The target was a HipA N-terminal subdomain 1 domain-containing protein from Verrucomicrobiota.

Target sequence: MKKALIYQQGSLAGILEQTEGGTYQFTYTEGYHGEPVSLTMSTEKKMYHFDHFPSFLEGLLPEGERLEAFLKLCKIDRNDYFTQLLTLGEDLVGSLEVYPNYSVNRSNS

Starting minibinder sequence: NRYMRIVDVLKRKVGRRIEELEAKGELTPKVIIAAVGLDKKSKWVEENKDKLDDPAVQRELRRILVRLRRYLRELNQ

All structures and binding effects were computed rather than measured, and the predictions may be mistaken.

The first candidate carried R63K in helix 3 of the binder, where the arginine had rested against the target's E97 and formed a salt bridge with it. Predicted binding was stronger, and this design became the baseline. K63 kept the positive charge but made no steady contact with the target, so the contacts did not explain the gain.

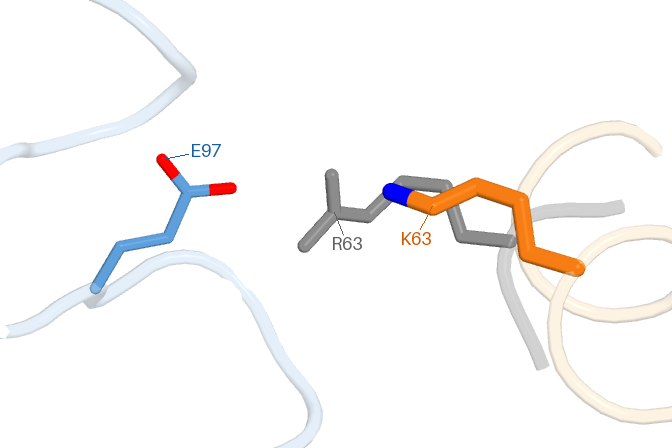
R63K beside the target's E97, with the old side chain in gray, the new one in orange and the target in blue. Throughout, dashed lines are the polar contacts of just the one model drawn; the description keeps to bonds found in a majority of the models.

In helix 2, D39S replaced an aspartate that formed a salt bridge with the target's R66. Predicted binding was much weaker, and D39 was retained. The serine still touched R66 and hydrogen-bonded to it, but the binder's A35 lost contact with that arginine, and its K40 with the target's L60. A neutral hydroxyl was probably a poor substitute for a carboxylate beside a positive charge.

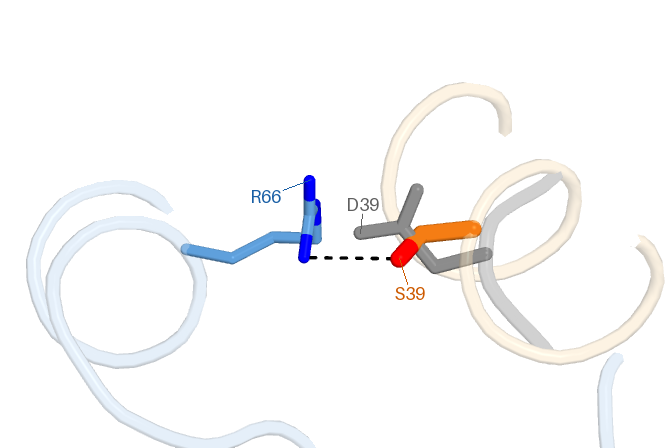
D39S with the target's R66.

Next, K11Q was paired with R70K. The binder's K11, in helix 1, had no steady target contact, while its R70, in helix 3, formed a salt bridge with the target's E90. Predicted binding was essentially unchanged, and neither mutation was kept. Neither new side chain engaged the target consistently, which suggested that this salt bridge contributed little.

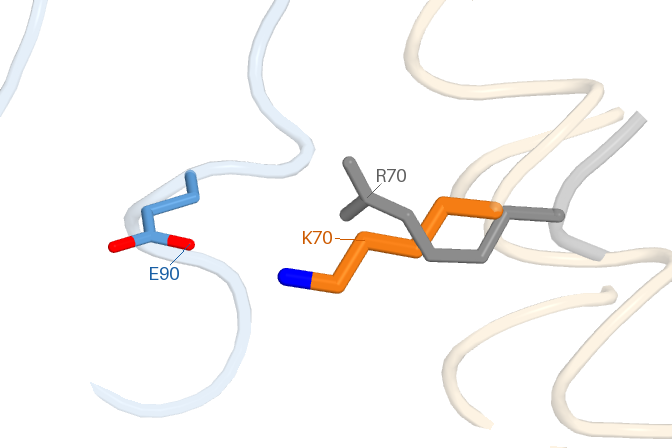
R70K near the target's E90.

Another candidate combined I33Y, A35R, D39R and Y71R. In helix 2, I33 had packed against the target's C74 and T87, while A35 and D39 met the target's R66. In helix 3, Y71 had hydrogen-bonded to the target's D91. The candidate was predicted to bind far more weakly and was dropped. It could not be placed reliably on the target. Arginines on either side of R66 may have repelled it, although no single mutation could be blamed.

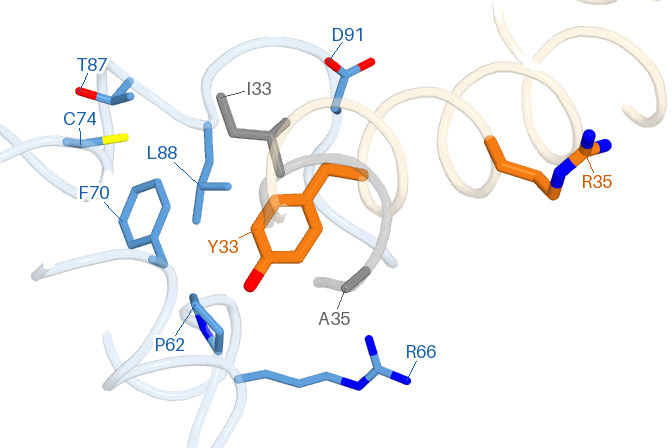
I33Y and A35R among target residues including R66, F70, C74 and T87.

L27V, K40F, R67L and Y71W were then made together. The binder's loop residue L27 had touched the target's L73. K40 had hydrogen-bonded to the target backbone at G59 and L61 and lain against L60 and V93, while the binder's R67 and Y71 held the target's D91. Predicted binding was sharply reduced, leaving the baseline as it was. No dependable binding geometry emerged, plausibly because phenylalanine and leucine could not supply the polar interactions of the lysine and arginine.

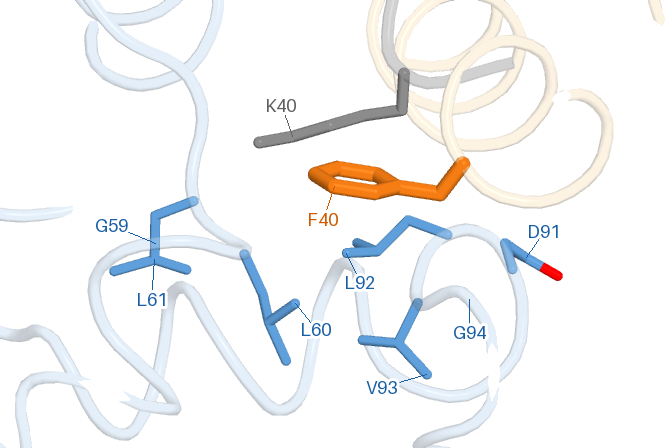
K40F with nearby target residues, including G59, L60, L61 and V93.

The set A35D, V36W, D39W and K40D lay entirely in helix 2. V36 had nestled against the target's P62, R66 and L88, A35 and D39 had contacted that same arginine, and K40 had bonded to the target backbone. These mutations were predicted to diminish binding greatly and were discarded. The binder's placement became uncertain. Tryptophan may have crowded the valine's site, and aspartate could not donate hydrogen bonds to backbone carbonyls as lysine had.

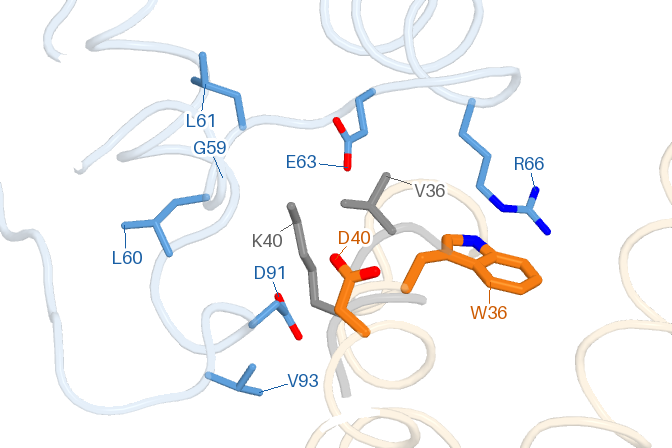
K40D and V36W laid onto the earlier design's pose, near the target's G59, L61, E63 and R66.

P29M changed a proline early in helix 2 that only grazed the target's L73 and C74. Predicted binding was far weaker, so the proline stayed. Methionine packed against C74, but the binder's I33 lost its contact with the target's T87. The new contact may have come at the expense of the neighboring packing.

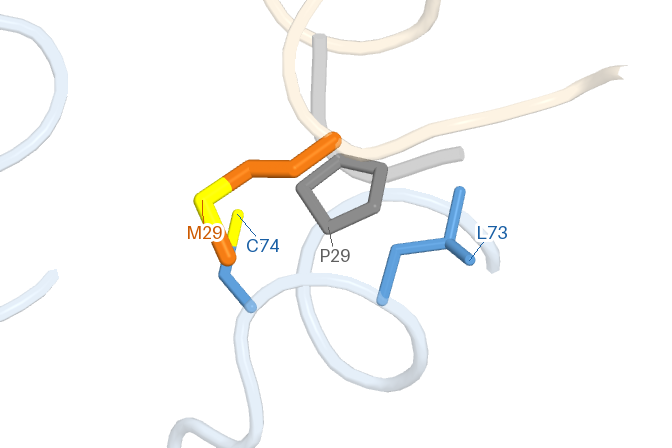
P29M beside the target's L73 and C74.

A35Y put an aromatic ring where a small alanine had lain against the target's R66. This candidate was predicted to bind much more weakly and was set aside. The tyrosine both touched R66 and hydrogen-bonded to it, so the contacts alone gave no reason for the loss. One possibility was that its bulk restricted how the arginine could settle against helix 2.

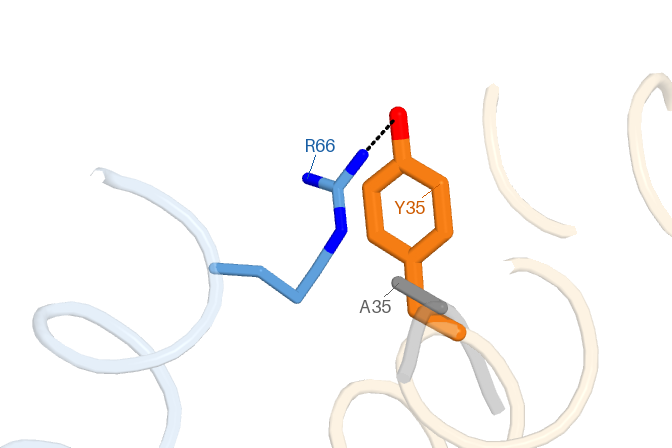
A35Y with the target's R66.

I32L, I33T, E60D and R67L came as a group. I32 had packed against the target's R66, A69, F70 and L73, and I33 against its C74 and T87. In helix 3, E60 had brushed the target's V93 and G94, and R67 had formed a salt bridge with its D91. Predicted binding was greatly reduced, and none was carried forward. The complex had no reliable arrangement. Reshaping the isoleucine patch and removing a charge pair were both plausible causes, but their effects could not be separated.

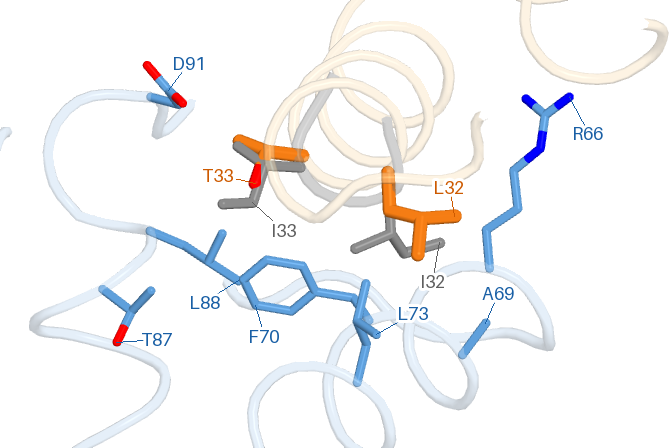
I32L and I33T among target residues including A69, F70, L73 and T87.

L27V was next tested alone, shortening the loop leucine that leaned on the target's L73. Predicted binding was weaker, and the baseline kept leucine. Valine still reached L73, and the binder's E22 gained a salt bridge with the target's R66, but its I33 parted from the target's T87. The shorter side chain may have shifted how the binder sat on this surface.

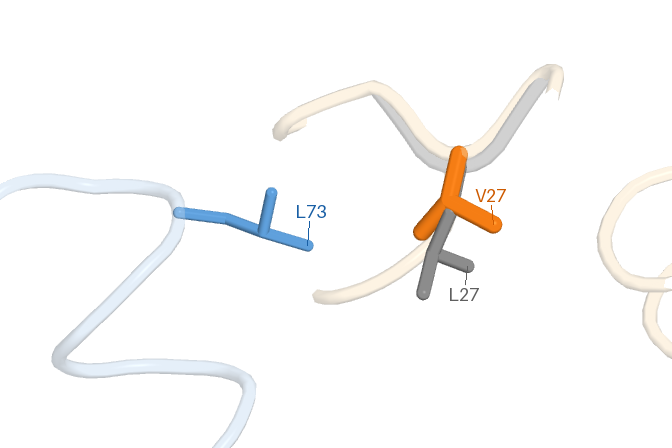
L27V beside the target's L73, with the old binder laid onto the new pose.

P29F returned to the proline at the edge of the target's L73 and C74. The mutation was predicted to diminish binding severely and was not adopted. No trustworthy pose was obtained, so the phenylalanine's contacts were unknown. Together with P29M, the result suggested that a large hydrophobic side chain did not suit this position.

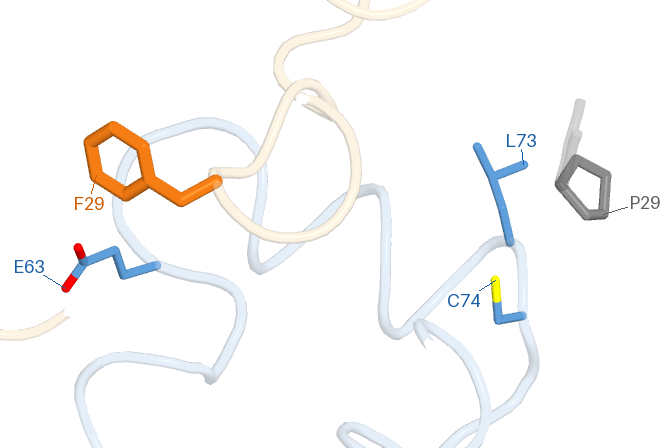
P29F laid onto the earlier design's pose, with the target's E63, L73 and C74.

I6R, R16E, G37R and L68G spanned all three binder helices. I6, R16 and L68 had made no steady target contact, and G37, in helix 2, had only skimmed the target's D91. Predicted binding was improved, and all four mutations entered the baseline. R37 hydrogen-bonded to the backbone of the target's L88 and packed against L88 and D91. Contacts around that aspartate also rearranged: the binder's K41 traded a backbone hydrogen bond for a salt bridge, its R67 gained packing, and its Y71 lost packing but kept a hydrogen bond. The long arginine plausibly helped by reaching surface that glycine could not, although its contribution was never isolated from the other three.

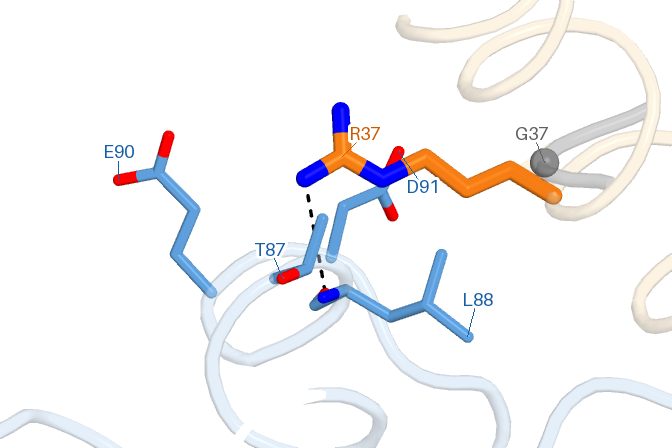
G37R with the target's T87, L88, E90 and D91.

On this baseline, L27V was combined with E60Y, K63R and Y71Q. L27 had touched the target's L73, E60 had hydrogen-bonded to the backbone of the target's G94, K63 had grazed that glycine, and Y71 had bonded to the target's D91. Predicted binding was about the same, and the baseline stood. V27 kept the leucine's contact. Y60 and R63 both hydrogen-bonded to the target backbone at L92, with Y60 also lying against the target's V93 and G94, and R63 bonding to G94 and pairing with E97. The binder's E22 and R67 gained salt bridges to the target's R66 and E97, respectively. However, Q71 scarcely reached the target's D91, and the binder's K41 left the target's V93. Gains and losses may have cancelled.

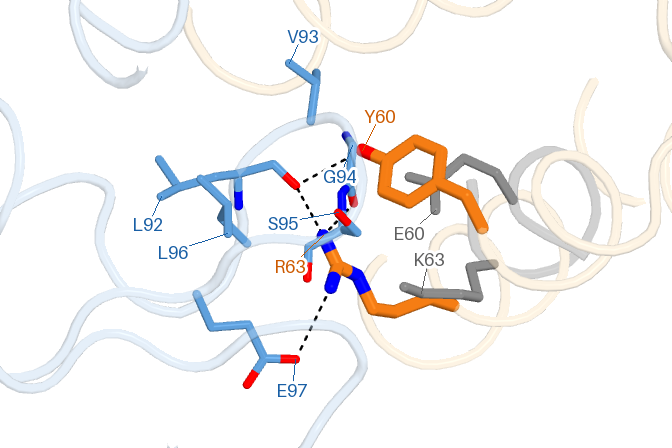
E60Y and K63R along the target segment from L92 to E97.

I18A, R37H, D39E and E60Q followed. In helix 1, I18 had lightly touched the target's R66, the salt-bridge partner of the binder's D39. R37 had engaged the target's L88 and D91, and E60 the backbone of its G94. Predicted binding was much weaker, and the set was rejected. E39 kept the salt bridge and Q60 the hydrogen bond, while H37 bonded to the target backbone at D91 instead of L88. With so much preserved and some neighboring contacts added, the interface did not readily explain so large a loss.

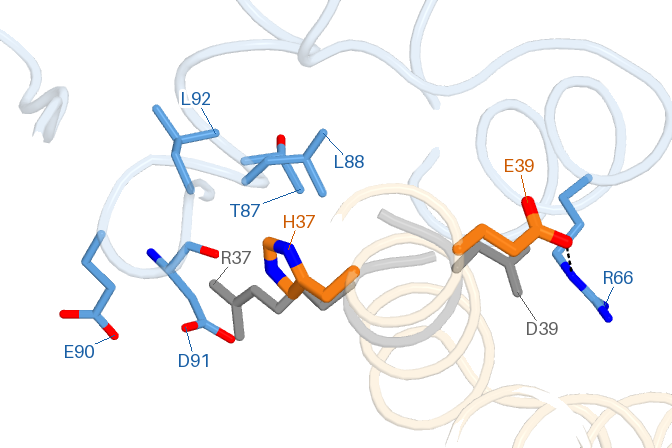
R37H and D39E with target residues including R66, L88 and D91.

A further candidate carried I32L, A35W, V36W and E60F. I32 had lain along the target helix from R66 to L73, and A35 had touched the target's R66 and bonded to it through the binder backbone. V36 had fitted against the target's P62, F70 and L88, and E60 had bonded to its G94. The candidate was predicted to bind far more weakly and was not kept. Its position on the target was unresolved, perhaps because tryptophans at closely packed positions prevented helix 2 from seating.

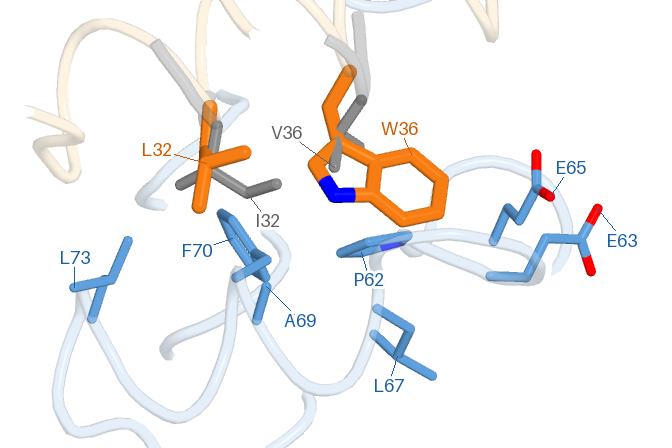
V36W and I32L near target residues including P62, A69, F70 and L73.

V36M, R37K, K41D and Y71F altered that same valine and three binder residues around the target's D91. R37 had packed against the aspartate while bonding to the target's L88, K41 had formed a salt bridge with it, and Y71 had hydrogen-bonded to it. Predicted binding was strongly reduced, and the baseline was retained. No bound arrangement could be assigned with confidence. Likely contributors included the negative charge introduced near D91 and the loss of the tyrosine hydroxyl.

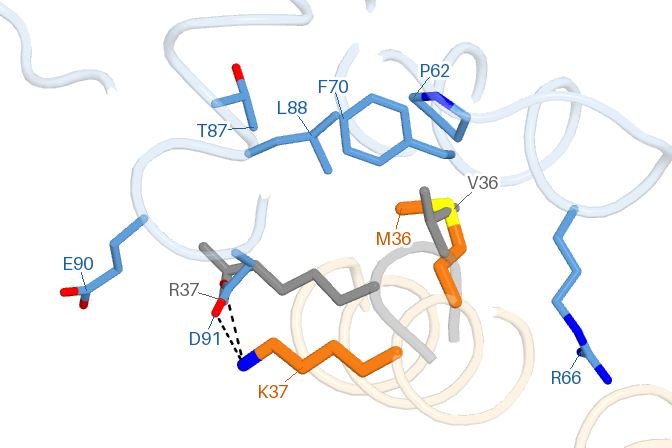
V36M and R37K with target residues including P62, F70, L88 and D91.

K11L was paired with P29R. The binder's K11 had no steady target contact, and its P29 had only brushed the target's L73 and C74. The pair was predicted to boost binding and joined the baseline. L11 made no lasting contact, whereas R29 packed against C74. Methionine had made that contact too, so it could not by itself explain the gain. Arginine's charged tip may have suited this edge better than a hydrophobic group, but K11L or the changed baseline could also have mattered.

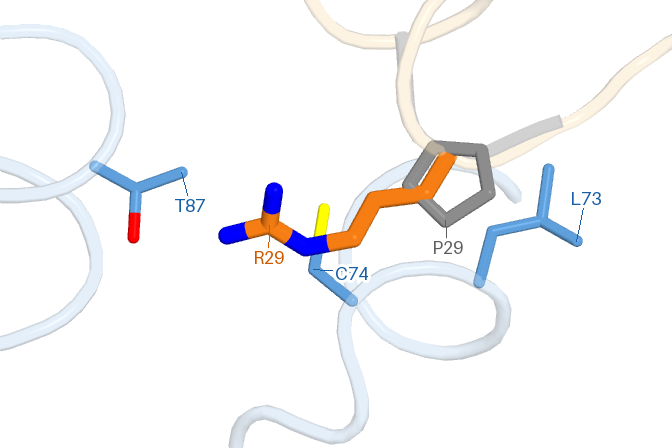
P29R beside the target's L73, C74 and T87.

This candidate was the best design overall, carrying I6R, K11L, R16E, P29R, G37R, R63K and L68G. It was predicted to bind far more tightly than the starting design, and its interface was modelled with confidence.

Final sequence: NRYMRRVDVLLRKVGERIEELEAKGELTRKVIIAAVRLDKKSKWVEENKDKLDDPAVQRELRKILVRGRRYLRELNQ

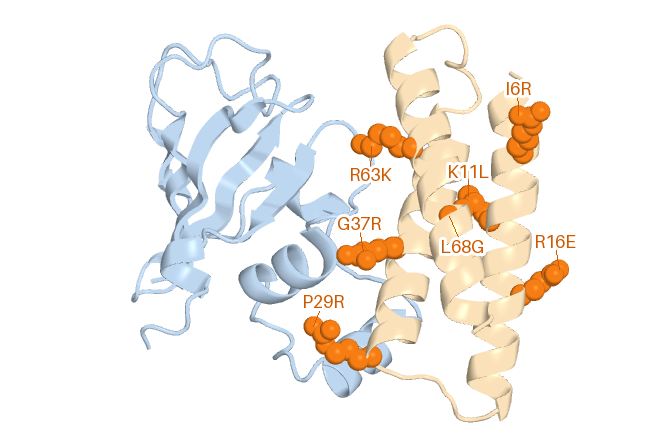
The final complex, with the target in pale blue, the binder in pale orange and side chains that differ from the start as orange spheres.

The predictions favored a binder that laid helix 2 against the target with compact hydrophobic side chains. I32 covered the target's A69, F70 and L73, I33 met its C74 and T87, and V36 fitted against its P62, F70 and L88. Beside them, leucine was preferred at binder position 27, and arginine was accommodated at 29. The target's R66 was best served by a small alanine at binder position 35 and a negatively charged aspartate at 39.

Around this core, the predictions favored positive charges and hydrogen-bond donors. The binder's K40 reached the target backbone at G59 and L61 and, along with its K43, paired with the target's E63. R37 bonded to the backbone of the target's L88 and joined the binder's K41, R67 and Y71 around the target's D91, while W44 and E60 of the binder met the target's V93 and G94. The predictions disfavored tyrosine at binder position 35, serine at 39 and large hydrophobic residues at 29, as well as combinations that enlarged V36 or removed the positive charge from K40, K41 or R67. Additional contacts alone were no assurance of stronger predicted binding.